User: An exposed phenylalanine marks this site on an IrrE N-terminal-like domain-containing protein from Intrasporangiaceae.

The target sequence is MKATSSTARLRHRRAVRDGRVLLGHGATVDDLVAALARKRERAVVVLPVALSGYAPSGAWIPMTDRDYLLVPTTASPTRRRAILCHEVGHILLGHEPALHDSLTPELMHAFAPTLPLETTRKVLQRTGYTNRQEADAEHVGTALSAALEDLARAGDWEASSRLSSRLR

The starting minibinder is MSEALRKRLENASLIIGELFLRAWPRLSDDQRRIIIDAIRKAKDIDDPEERLRVLFKAGKETVGFPDELLDALLEAAREHA

A model of the two together, with the target as the first chain:
């Protein structure tokens, strides 16, 4: 138990460290997402969704040649940042959602008849993350959201300082 | 239509399918029937953009998919690096 808990904490700290390295040049959550996409060598397409009554929230869905990032249209800027940082947390922690056999191959082919079945299964037969995985992603995501807020404040000070200097 | 474009439009349809599954527990029986009928219709559609549009329409009628979602999916499929 203690050894497993210590290993989990090391993975969380490593994920936060990796996320902070990605933040090196940006101050917004969109910068973080773009940096992670570059590290993954895959374009990310942001998709606005309406999932009211559905909650939660977002999803980062890897596909064959690009990733899709689902973002609720109703999220406030603060809520949006929390959602995206949570999804980044899942990616940095290497989480894979569980799969199930809820659809027949015939129905899966209706969506994407030329794609490999395994690709289709990874999207359409997801059951989600475990409670442990969600808690871990929340811890990492909270740390990243806080780091983004700190960088935004630092950036505001830098811009203000440069303008004041020019106006003296 | 290029093979790359066809595959990207099929990826878009998979995203629609994922959204149906995420919404499924909260949908009424009538809404679920609308989605199943759309999937059955899509099964017989060879044109991947037409297939995507049929599936999207069902989502708009049930889940409340915003028009911006279809625009983003089509733009992403048509944009090439």
């Amino acid at each position: 138990m203690k050894a497993t808990s210590s290993t989990a904490r090391l993975r969380h700290r490593r994920a936060v460290r990796d996320g902070r390295v990605l933040l090196g040049h940006g101050a917004t959550v969109d910068d973080l997402v773009a940096a992670l996409a570059r590290k993954r060598e895959r374009a990310v397409v942001v998709l606005p969704v309406a999932l009211s009554g559905y909650a939660p929230s977002g999803a980062w869905i890897p596909m064959t040649d690009r990733d899709y990032l689902l973002v609720p249209t109703t999220a406030s800027p603060t809520r949006r940042r929390a959602i995206l940082c949570h999804e980044v947390g899942h990616i940095l922690l290497g989480h894979e959602p569980a799969l199930h056999d809820s659809l027949t191959p015939e129905l899966m082919h209706a969506f994407a008849p030329t794609l490999p079945l395994e690709t289709t299964r990874k999207v359409l037969q997801r059951t989600g993350y475990t409670n442990r995985q969600e808690a871990d992603a929340e811890h990492v995501g909270t740390a990243l959201s806080a780091a983004l807020e700190d960088l935004a404040r630092a950036g505001d000070w830098e811009a203000s300082s440069r303008l004041s200097s020019r106006l003296r | 239509m290029s093979e790359a474009l066809r595959k990207r439009l099929e990826n878009a349809s998979l995203i629609i399918g994922e959204l149906f599954l995420r919404a499924w527990p909260r949908l009424s029986d009538d809404q679920r029937r609308i989605i199943i009928d759309a999937i059955r219709k899509a099964k017989d559609i060879d044109d991947p953009e037409e297939r995507l549009r049929v599936l999207f329409k069902a989502g708009k009628e049930t889940v409340g998919f915003p028009d911006e979602l279809l625009d983003a999916l089509l733009e992403a499929a048509r944009e090439h690096a």

How are its mutants judged?

Reply: Each is compared with the best design so far. Structures and outcomes alike come from computation, not from laboratory measurement.

User: What happens with N to E at position 11, E to W at 18 and L to K at 21?

Reply: This mutant ranks far better and becomes the best design so far. On binder helix 1, W18 nestles against target P56, A59, I61, L70, V123 and R126, a mostly nonpolar patch the glutamate only grazes. Binder E11 adds a hydrogen bond to target Y68, and binder K21 bonds to the target backbone at L124 and R126. Burying the tryptophan plausibly helps, though no substitution is isolated.

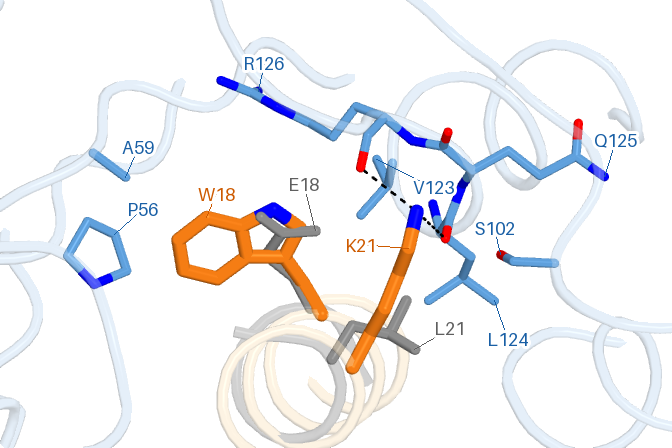
E to W at 18 and L to K at 21 near target P56, V123 and R126, with old side chains gray, new ones orange and target residues blue. The close-ups each come from a single predicted structure, whose polar contacts are dashed; only those that persist from model to model count as bonds in the text.

User: And L to F at position 14, F to L at 20, R to H at 51 and A to Y at 72?

Reply: Predicted affinity is far lower. Binder position 14 trades target A112 for I61, while binder K7, E10 and H51 lose contacts along the target's P113 to L115 loop. The larger ring at 14 may displace helix 1.

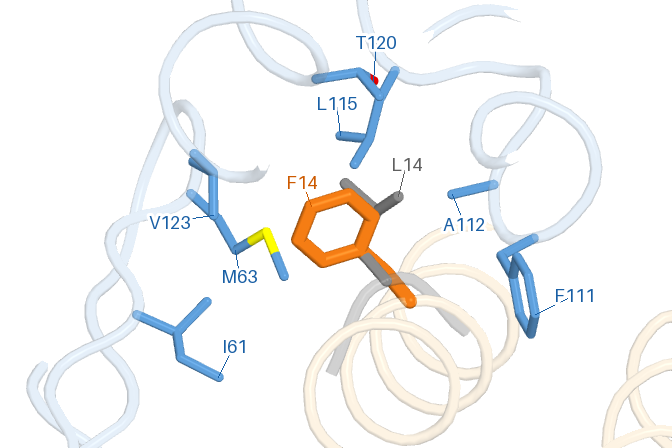
L to F at 14 among target I61, M63 and L115.

User: What about R to H at position 6, I to L at 15 and I to A at 39?

Reply: They are predicted to be tolerated, but are not kept. Binder L15 retains target I61, M63 and Y68 while losing L47 and L70, and binder A39 gives up target F111. Those lost contacts seem dispensable here.

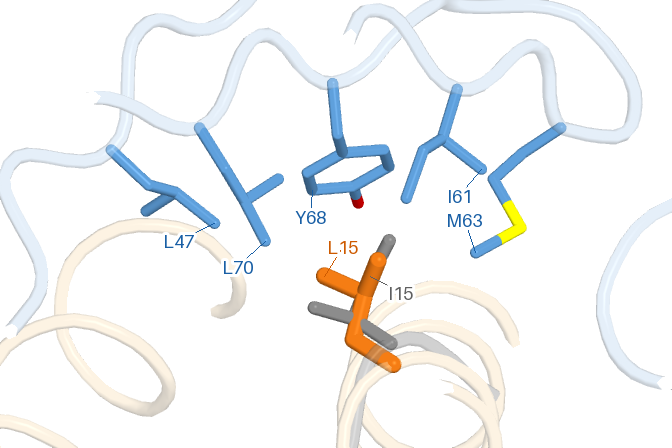
I to L at 15 beside target L47, I61 and Y68.

User: G to A at position 17, W to P at 18 and F to M at 20?

Reply: The mutant ranks far worse and cannot be placed reliably on the target. Proline removes the tryptophan's broad packing surface and probably distorts helix 1, although the other substitutions may contribute.

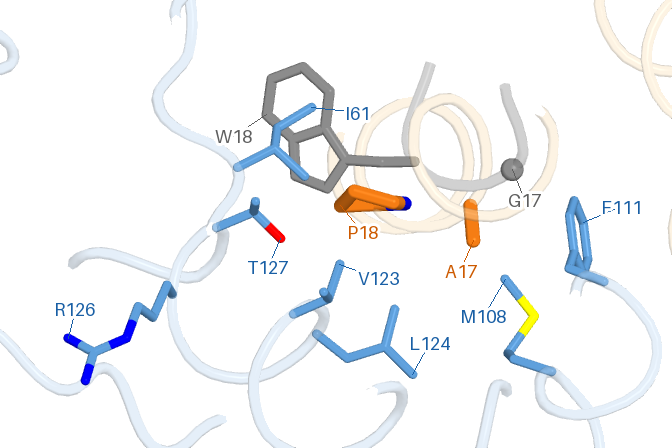
W to P at 18 and G to A at 17 near target F111, V123 and L124.

User: How about I to V at position 15, L to F at 19, A to G at 23 and R to K at 26?

Reply: This is a much poorer predicted binder. The original residues lie along the target's strands and its Y54 loop, but the new arrangement is too uncertain to reveal a cause.

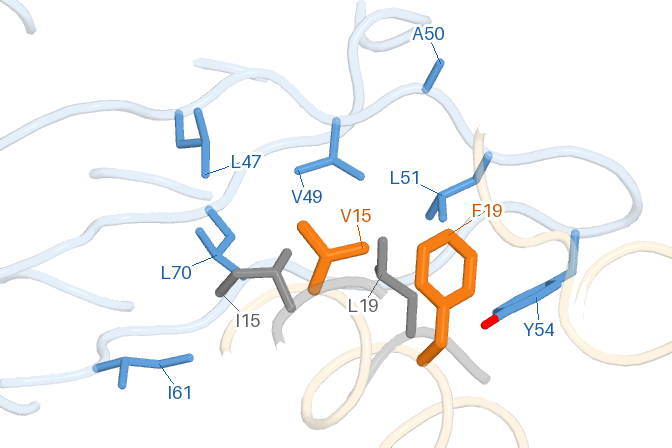
I to V at 15 and L to F at 19 near target L47, V49 and L70.

User: What does E to W at position 11 do?

Reply: It is predicted to be severely damaging, leaving no dependable docking. Glutamate rests against target M63 and hydrogen-bonds to Y68; tryptophan is probably too bulky for that space.

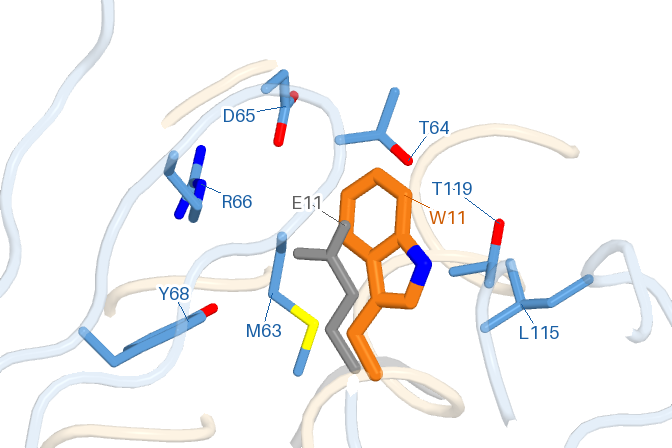
E to W at 11 beside target M63, D65 and Y68.

User: And E to M at position 10, E to G at 11, V to W at 63 and E to I at 68?

Reply: The ranking hardly moves, so the best design so far stays. Binder positions 10 and 11 lose hydrogen bonds to target T114, L115 and Y68, while binder W63 and I68 gain packing against target Y54 and T73. Either these offset each other or the bonds matter little.

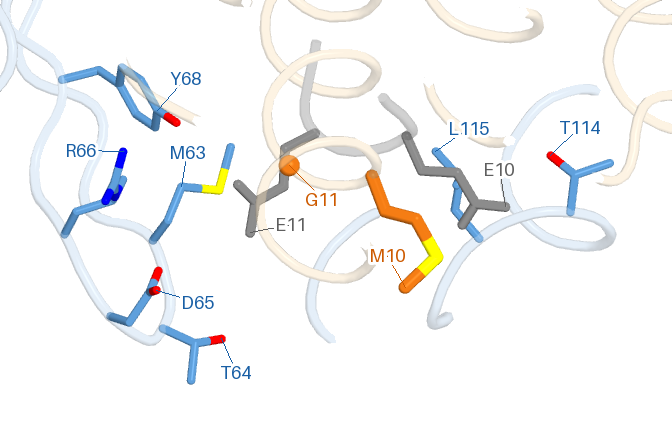
E to M at 10 and E to G at 11 near target M63, Y68 and L115.

User: What does L to K at position 19 do?

Reply: It is predicted to weaken binding sharply, and no trustworthy complex emerges. The leucine touches target L70, so lysine probably brings an uncompensated charge onto a hydrophobic surface.

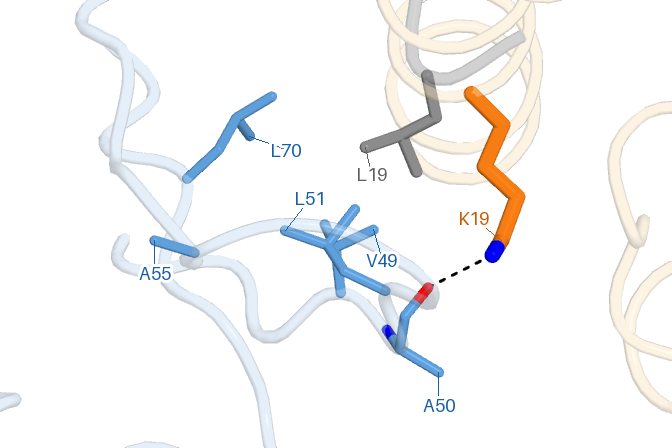
L to K at 19 near target V49, L51 and L70.

User: And L to F at position 55?

Reply: This substitution is predicted to be advantageous and is carried forward. Both residues reach target F111 from binder helix 3, but an aromatic ring may fit it more fully. Binder R26 also gains a hydrogen bond to the backbone of target Y54.

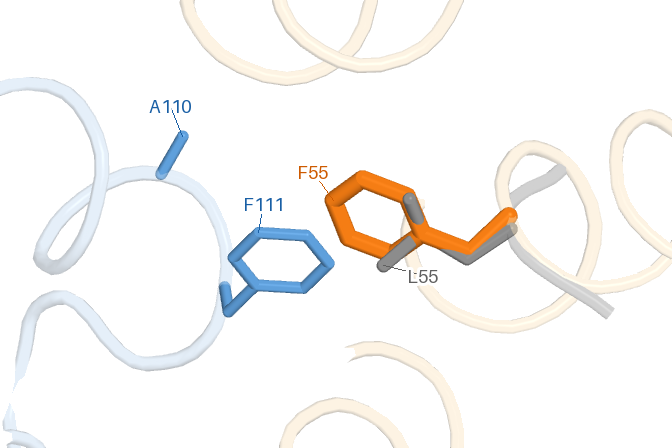
L to F at 55 beside target A110 and F111.

User: R to K at position 6, K to G at 7, K to H at 21 and L to M at 69?

Reply: Predicted affinity is about the same, and none is kept. Binder position 7 loses its salt bridge to target D65, and position 21 switches its hydrogen bond from target L124 to S102. Binder M69 adds contact with target A50, perhaps compensating.

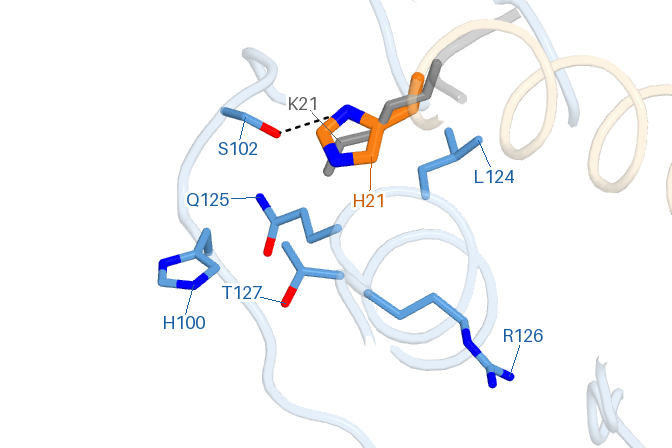
K to H at 21 near target S102 and L124.

User: What about I to V at position 39, R to E at 51 and F to L at 55?

Reply: The mutant ranks worse. Binder V39 still meets target F111, but binder E51 largely leaves target P113. Undoing the phenylalanine at 55, favorable on its own, likely explains some of the drop.

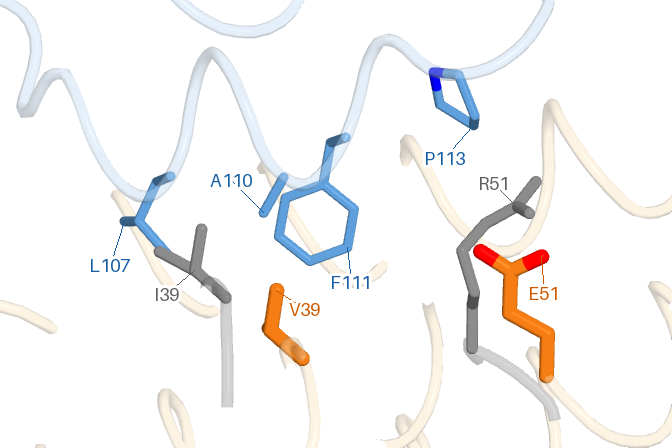
I to V at 39 and R to E at 51 near target F111 and P113.

User: K to Q at position 7, R to I at 51, A to R at 76 and A to S at 77?

Reply: These are predicted to be tolerated, without being adopted. Binder Q7 replaces the salt bridge to target D65 with a hydrogen bond, and binder R76 reaches target V45 and V46. Position 51 again loosens from target P113, suggesting that contact is not essential.

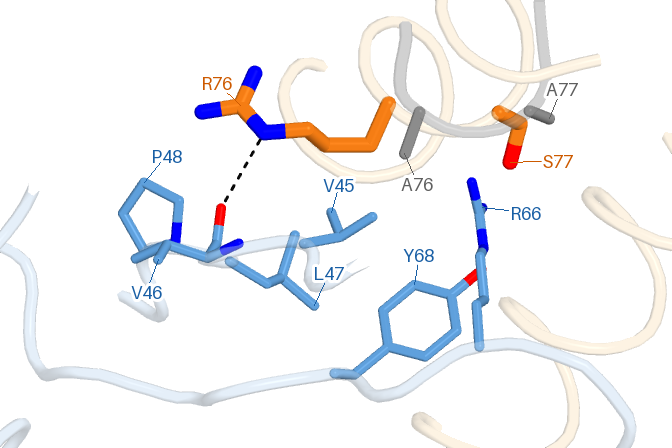
A to R at 76 and A to S at 77 near target V45, V46 and R66.

User: And R to S at position 6, R to K at 8, I to M at 39 and E to R at 68?

Reply: The result is a poorer predicted binder. Binder K8 preserves the arginine's contacts with target D65 and R66, and binder M39 adds packing, so the substituted residues offer little explanation. Elsewhere, binder K7, L14 and A23 lose contacts with target D65, L115 and Y54, respectively.

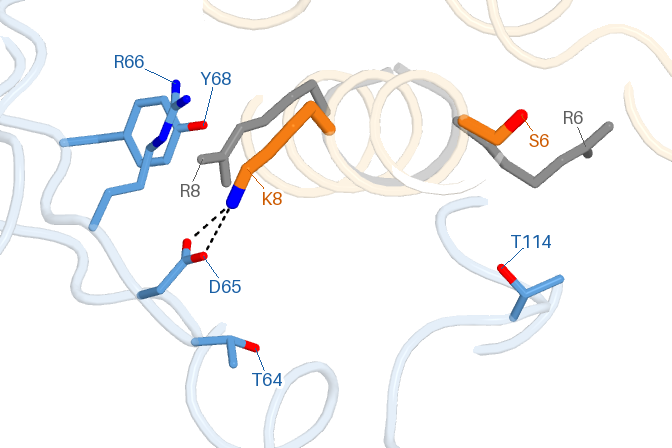
R to K at 8 and R to S at 6 near target D65, R66 and T114.

User: How about S to G at position 13, P to G at 66, L to F at 69 and H to N at 80?

Reply: Together they are predicted to strengthen binding, and all are carried forward. On binder helix 4, F69 covers target L47, V49 and A50, where leucine reaches only V49. In the preceding loop, G66 forms a backbone hydrogen bond with target A50, plausibly using the amide hydrogen that proline lacks. Binder G13 only brushes target F111, and position 80 still has no stable contact.

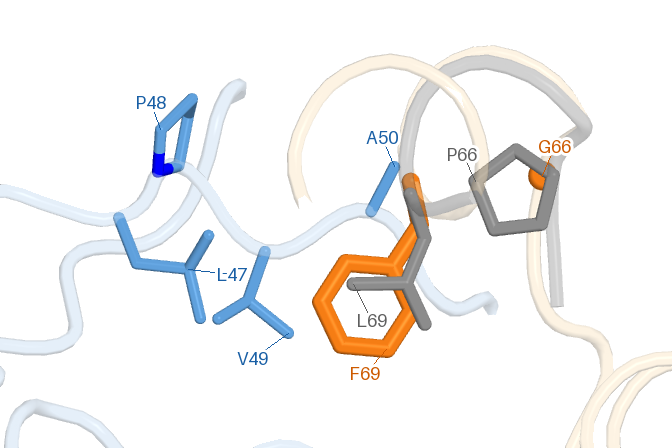
L to F at 69 and P to G at 66 beside target L47, V49 and A50.

User: And K to F at position 21, G to P at 66 and F to L at 69?

Reply: Predicted affinity is lower. Binder F21 contacts target L103, F111 and L124 but forfeits lysine's hydrogen bonds. The reversions remove the backbone bond to target A50 and narrow the strand packing. Any of these losses could matter.

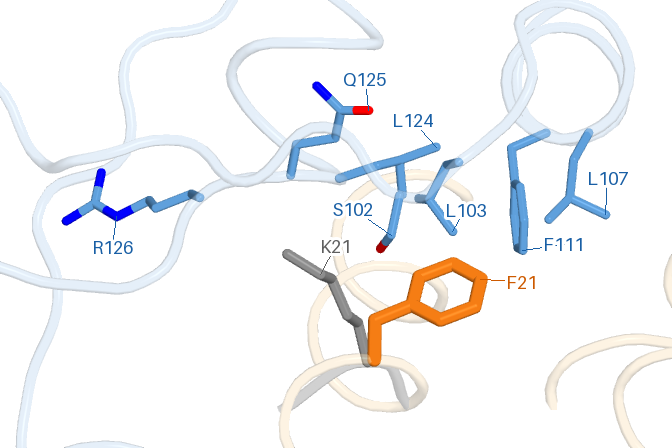
K to F at 21 near target L103, F111 and L124.

User: Which design ranks best overall?

Reply: The one carrying E11, G13, W18, K21, F55, G66, F69 and N80, which ranks far better than the start and has a confidently predicted interface.

Its sequence is MSEALRKRLEEAGLIIGWLFKRAWPRLSDDQRRIIIDAIRKAKDIDDPEERLRVFFKAGKETVGFGDEFLDALLEAARENA

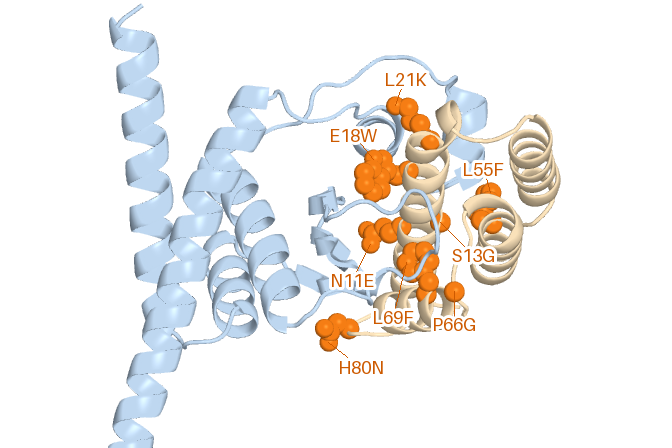
The whole final complex, with the target pale blue, the binder pale orange and side chains that differ from the start as orange spheres.

User: What does this target want from a binder?

Reply: The predictions favor a hydrophobic face on binder helix 1, with L14, I15 or L15, W18 and L19 covering the target's strands and its V123 region. They favor phenylalanine at 55 against target F111. Glycine at 66, phenylalanine at 69 and a hydrogen-bonding side chain at 21 also look useful, though, like W18, they are only assessed alongside other substitutions.

Binder positions 7 and 10 appear more forgiving. The predictions argue against great bulk at 11, a positive charge at 19 and, less certainly, proline at 18 or an aromatic ring at 14.